Nanobody design against a Bradyrhizobium GFA family protein

Target, possibly one domain of the full protein: MNDGGKSEELHEGGCLCGAVRFRTVGAPIKVTVCHCPLCQRTSGSAFTVELIFLRKAVGFEGAPSSTYTYRSPDHGRLLHYNFCPTCGTRLGVTLERFPTLQIIYAGVYDDPSWVKPDSHIFTRSAAAWTLLPEDVDCFSANMMDEQGNPQKPLARKVW

Starting nanobody, numbered sequentially like the target: QVQLVESGGGSVQAGGSLRLSCAASGRTDSLKYMAWFRQAPGKERENVAVIFSSGDETYYAESVKGRFTISRDNAKNTVYLQMNSLKPEDTAVYYCAADSDLSSVFFNPNRIDYWGQGTQVTVSS

This is the structural model for those sequences.
Amino acid sequence: MNDGGKSEELHEGGCLCGAVRFRTVGAPIKVTVCHCPLCQRTSGSAFTVELIFLRKAVGFEGAPSSTYTYRSPDHGRLLHYNFCPTCGTRLGVTLERFPTLQIIYAGVYDDPSWVKPDSHIFTRSAAAWTLLPEDVDCFSANMMDEQGNPQKPLARKVW
Amino acid sequence: QVQLVESGGGSVQAGGSLRLSCAASGRTDSLKYMAWFRQAPGKERENVAVIFSSGDETYYAESVKGRFTISRDNAKNTVYLQMNSLKPEDTAVYYCAADSDLSSVFFNPNRIDYWGQGTQVTVSS
Repeated sequence: MNDGGKSEELHEGGCLCGAVRFRTVGAPIKVTVCHCPLCQRTSGSAFTVELIFLRKAVGFEGAPSSTYTYRSPDHGRLLHYNFCPTCGTRLGVTLERFPTLQIIYAGVYDDPSWVKPDSHIFTRSAAAWTLLPEDVDCFSANMMDEQGNPQKPLARKVW
Repeated sequence: QVQLVESGGGSVQAGGSLRLSCAASGRTDSLKYMAWFRQAPGKERENVAVIFSSGDETYYAESVKGRFTISRDNAKNTVYLQMNSLKPEDTAVYYCAADSDLSSVFFNPNRIDYWGQGTQVTVSS
């Protein structure tokens, strides 16, 4: 966003060992928490926190990251996971479905305290002990169906 | 505060070409993208192509990839859609769209702020 006289937001991060570094310019398009089984397995956690950027907004520096390519059996499309080959830290992922986007994981920023999730997806597979927020959209599956149409978020009750 | 005006629609035989234009006016400096959507009778409006204001990056729907090209002239605030190898399935009203929120084109097209009035493209077999 260009609002006259303000610099674009800049945030930096990298892998555990410091070999792979990155910077992001401007706010992410979306910050989503993904609860799908693939995200659970690949992170070793209940979910991933994913910052979605245009690729041009992300600059990688230092040693090059390695890529692991996985074809989803559910939809047949490729995911390209970025990680540090020295220490194994997972930095992000790019998607065949949206080739202009780069996802960065929240935990690899030097200071992730500014990160603010605005959605949750695949909540149908959320761990039973995970509390889902009431103040952002939560989706049983993805935000869009396979045809690219928006899906409806879950209705939330306030007790 | 932003006005979008499409032009260049018309009728053409299958295999032909058309070039659509979308001129933007008003407060265009905050726009993050311009895009083309289309709507065939009885169908939902679908994204066709996107061009982002941060660079020359583009996105295309699979049904048009390799046949359509989106481009822009920043001096004129105009975006073009070159449509080659047209098929009867491309028959639709084509709409120009723009927004200052990048998330709308990817995740919530129903909330896109600015739309043109549309231009008809008809492809006969």

The structures and binding effects described here are computed predictions, not measurements.

Round 1. The binder is changed by two CDR3 swaps, S103P and N110R. S103 rests against target I29, and N110 grazes target P150. What follows for predicted binding is severe impairment, with no reliable pose. Proline may distort the loop, or arginine may crowd its surroundings, but the effects cannot be separated. The starting design remains the baseline.

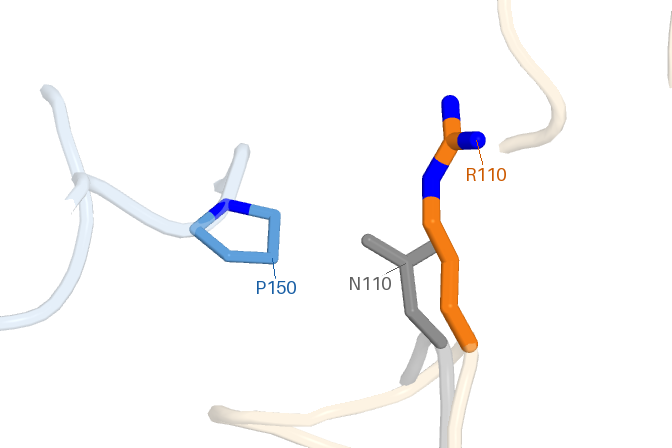
N110R overlaid on the earlier pose near target P150, with the old side chain gray, the new one orange and target residues blue. Dashes in these pictures mark polar contacts in a single prediction; a bond that most other predictions lack is treated as absent in the text.

Round 2. Y59Q replaces a CDR2 tyrosine that lies against target F98. Relative to the baseline, it makes the nanobody a better predicted binder. Q59 sits against target P99 and hydrogen-bonds to T100, while binder S103 loses contact with target I29. The flexible amide probably suits this loop because it can reach a polar partner. Y59Q joins the baseline.

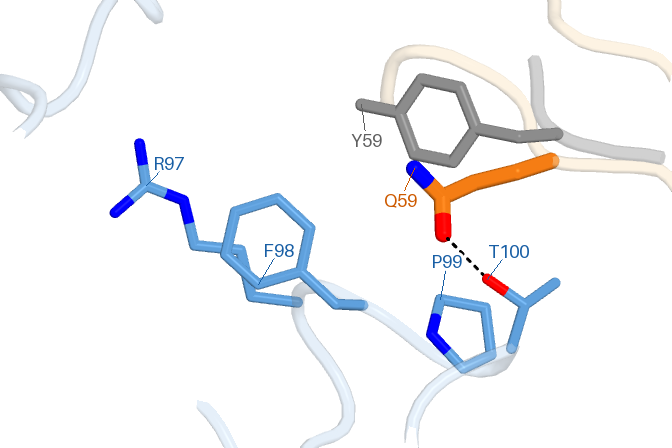
Y59Q beside target R97, F98, P99 and T100.

Round 3. E57D shortens a CDR2 side chain that leans on target K56. The swap keeps predicted affinity roughly at baseline. D57 retains the negative charge but only brushes the lysine, suggesting that close packing here adds little. The swap is not kept.

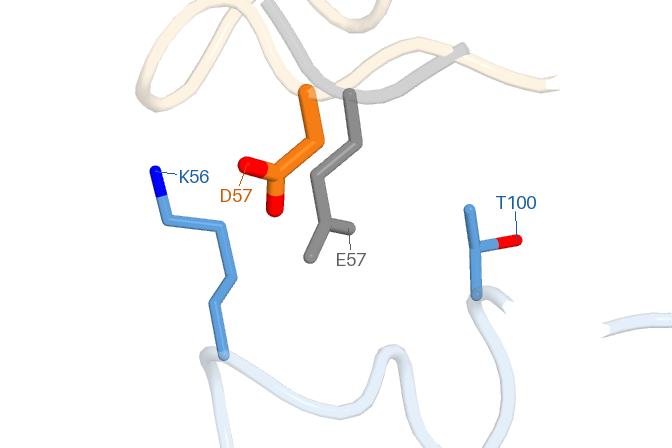
E57D beside target K56 and T100.

Round 4. The binder receives F52Y in CDR2 and P109V in CDR3. F52 sits against target L54 and T100, and P109 against target M144 and P150. Predicted binding is heavily impaired, and no dependable pose emerges. The added hydroxyl may fit poorly, or the loop may miss proline's rigidity. Both swaps are dropped.

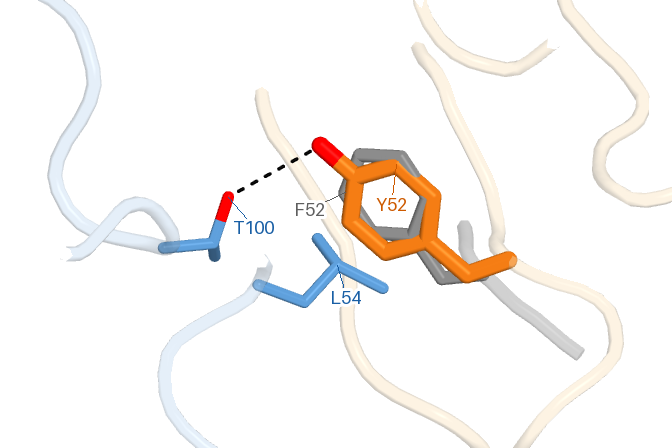
F52Y beside target L54 and T100.

Round 5. S54L and N110V replace polar binder residues that lightly touch target L54 and P150, respectively. The result is an about equivalent predicted binder. The new CDR2 leucine contacts target L54, K56 and A57, and binder E57 gains a salt bridge to K56. However, V110 has no lasting contact, binder F107 loses target I52, and binder P109 loses target M144 and P150. Gains in CDR2 may be offset by losses in CDR3. The baseline stays.

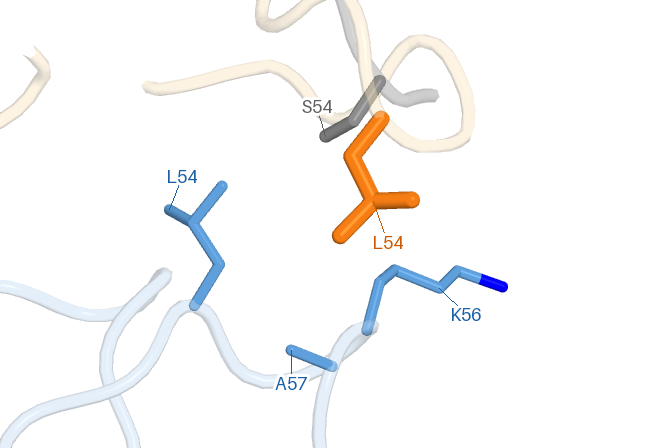
S54L beside target L54, K56 and A57.

Round 6. G55Y and E57D alter CDR2, where G55 skims target K56 and E57 rests on it. Together they raise predicted affinity. Y55 spreads over target L54, K56 and A57, and D57 stays against K56, although binder F106 loses target I29. Since E57D alone was neutral, the tyrosine probably supplies the gain, covering nonpolar surface that glycine cannot reach. Both swaps enter the baseline.

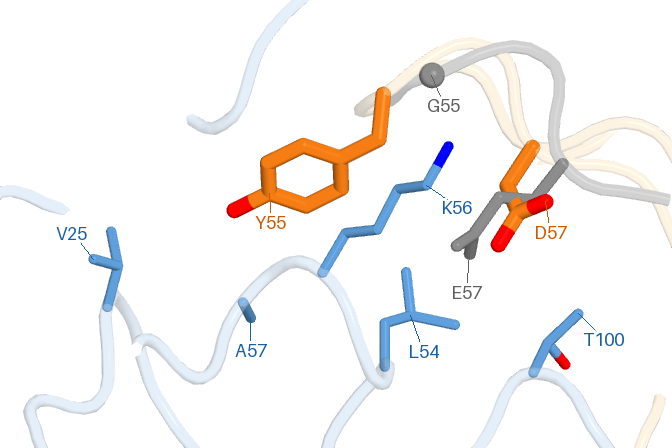
G55Y and E57D with target V25, L54, K56, A57 and T100.

Round 7. The binder is changed by F52L and N108G. F52 contacts target L54 and T100, while N108, in CDR3, grazes target M144 and P150. The prediction is a large impairment, with no trustworthy pose. Leucine may fill the ring's space poorly, and glycine may loosen CDR3, but neither effect is isolated. Neither swap is kept.

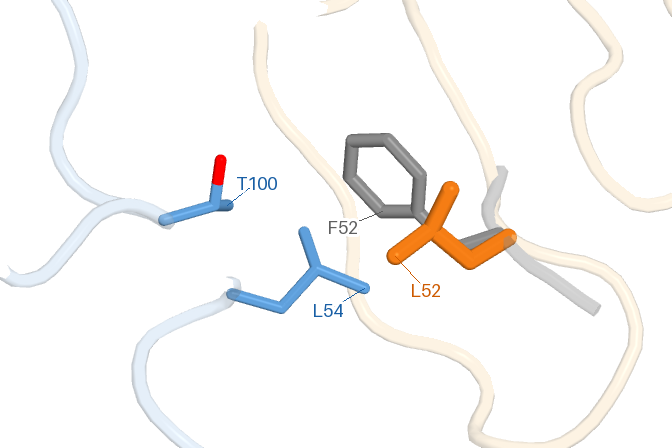
F52L overlaid on the earlier pose near target L54 and T100.

Round 8. D57S removes the acid resting on target K56, while N108G again removes the side chain near target M144 and P150. The nanobody becomes a far poorer predicted binder, without a reliable pose. Sharing N108G with round 7 makes that swap suspect, though losing the charge beside the lysine could also matter. The baseline is unchanged.

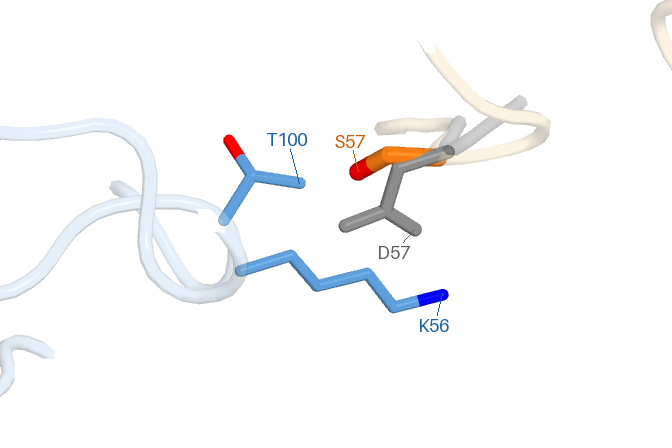
D57S overlaid on the earlier pose near target K56 and T100.

Round 9. Q59Y restores the original tyrosine, replacing a glutamine that contacts target P99 and T100 and hydrogen-bonds to the latter. This lowers predicted affinity. Y59 touches both residues but lacks the hydrogen bond. Together with round 2, this suggests that the polar interaction matters more here than aromatic bulk. Q59 stays.

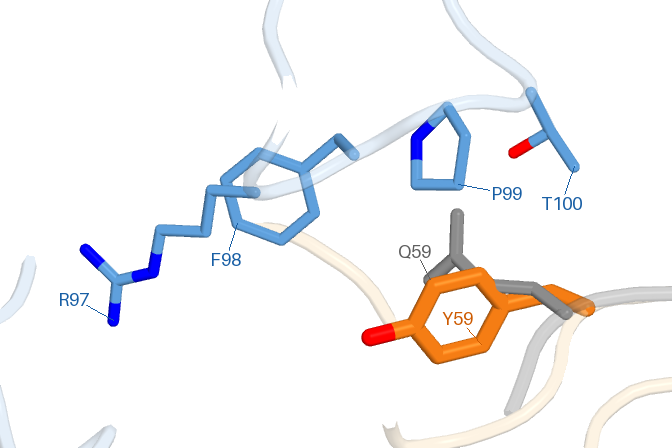
Q59Y beside target R97, F98, P99 and T100.

Round 10. The binder takes F107Y, adding a hydroxyl to the CDR3 ring nestled against target K30, I52 and M143. Predicted binding is sharply impaired. Y107 keeps those contacts and adds target I29, which binder F106 also regains, while binder Q59 loses target P99. The contacts alone do not explain so large a drop. One possibility is that the hydroxyl loses water without finding a partner in a largely nonpolar site. F107 stays.

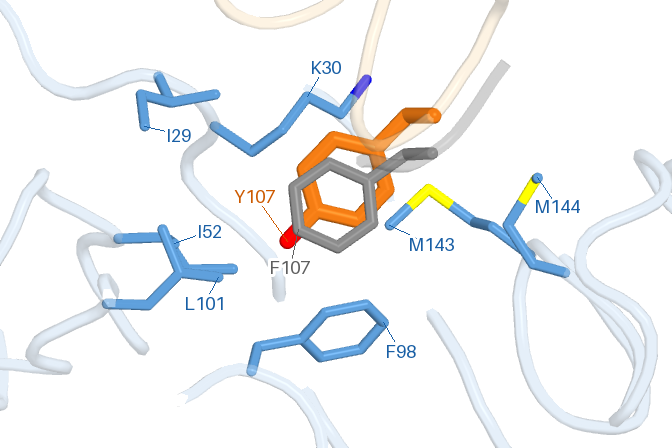
F107Y among target I29, K30, I52, F98, L101, M143 and M144.

Round 11. L31Q, at a CDR1 position with no persistent target contact, accompanies F107Y at the ring touching target K30, I52 and M143. The pair makes a much poorer predicted binder, and the pose becomes uncertain. F107Y was damaging enough alone to account for the drop, so little can be inferred about L31Q. Both are discarded.

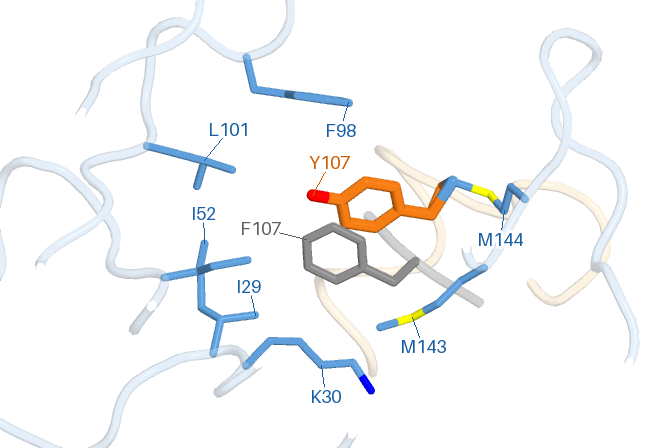
F107Y with target I29, K30, I52, F98, L101, M143 and M144.

Round 12. S53T and D57G change CDR2, where S53 makes no regular target contact and D57 lies against target K56. They lower predicted affinity steeply, leaving no credible pose. As in round 8, the acid at 57 is gone, which hints that its charge matters. Threonine's branching or glycine's flexibility could also disturb the loop. The baseline stands.

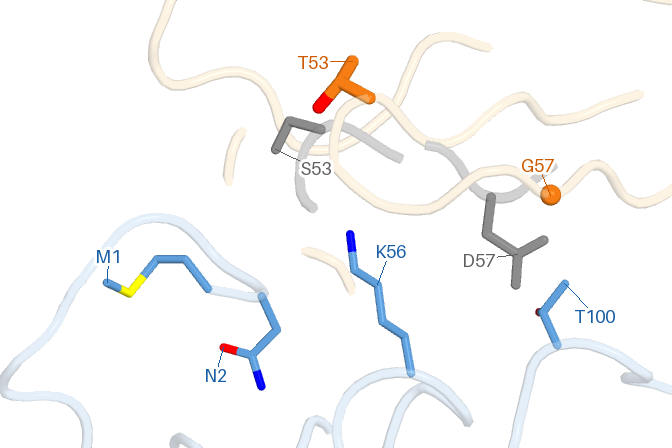
D57G and S53T with target M1, N2, K56 and T100.

Round 13. The binder is changed by F107V alone, shrinking the side chain that meets target K30, I52 and M143. The modelled result is severe impairment, with no settled pose. Valine is nonpolar but probably too short to span these residues. Taken with F107Y, this suggests that the site needs both phenylalanine's size and its nonpolar tip. F107 is retained.

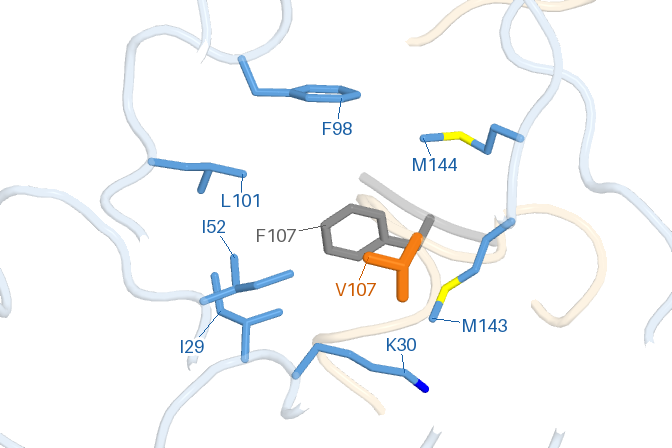
F107V among target I29, K30, I52, F98, L101, M143 and M144.

Round 14. F52L and N110Y replace the binder ring touching target L54 and T100 and the asparagine now resting on target P150. They yield a far poorer predicted binder that cannot be placed reliably. Every variant altering F52 has fared badly, suggesting a close fit around that ring, but each carried a second swap. Tyrosine's bulk at 110 may contribute here. Neither is kept.

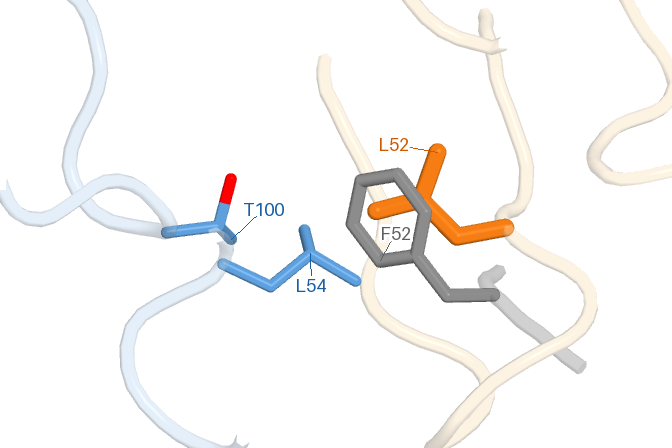
F52L beside target L54 and T100.

Round 15. S54D changes a CDR2 serine that now has no sustained target contact, and P109R replaces the CDR3 proline lying against target M144 and P150. The pair raises predicted affinity. R109 hydrogen-bonds to the backbone of target G148 and to N149, which it also lies against. Binder N108 takes over the contact with target P150 from N110, while D54 remains disengaged. Arginine's reach and hydrogen-bond donors offer a plausible explanation, though an indirect or electrostatic contribution from D54 cannot be excluded. Both swaps are kept.

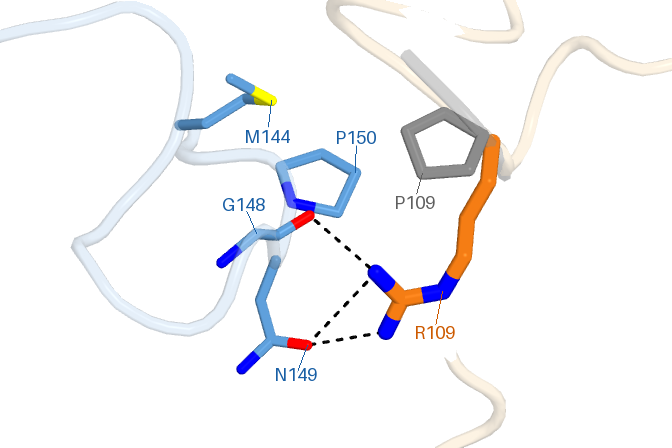
P109R beside target M144, G148, N149 and P150.

The best design carries S54D, G55Y, E57D, Y59Q and P109R. It is predicted to bind far better than the starting nanobody, with a confidently modelled interface.

Final sequence: QVQLVESGGGSVQAGGSLRLSCAASGRTDSLKYMAWFRQAPGKERENVAVIFSDYDDTQYAESVKGRFTISRDNAKNTVYLQMNSLKPEDTAVYYCAADSDLSSVFFNRNRIDYWGQGTQVTVSS

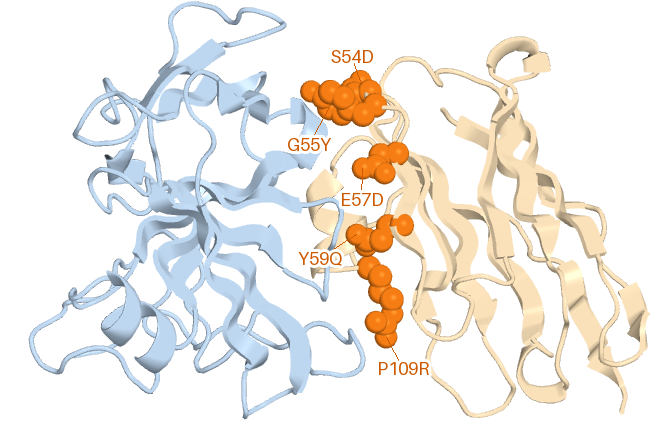
The final complex, with the target pale blue, the binder pale orange and side chains that differ from the start as orange spheres.

For this target, the predictions favor a nonpolar center bordered by polar contacts. In CDR3, phenylalanine at 107 has the clearest support, meeting target K30, I52, M143 and M144. Binder L102 covers target I29 and L54, and binder F106 covers target L54, F98 and L101, though neither was varied. In CDR2, the models favor keeping F52 against target L54 and T100, and placing a broad side chain such as tyrosine at 55 over target L54, K56 and A57.

Around that center, they favor an acid at binder 57 beside target K56, which also hydrogen-bonds with the backbone of binder D56. Glutamine at binder 59 suits target T100, and a long donor such as arginine at binder 109 appears to suit target G148 and N149.

The predictions argue against tyrosine or valine at 107 and against tyrosine at 59. More tentatively, since the evidence comes from paired swaps, they discourage replacing F52, removing the acid at 57, and introducing proline at 103 or glycine at 108.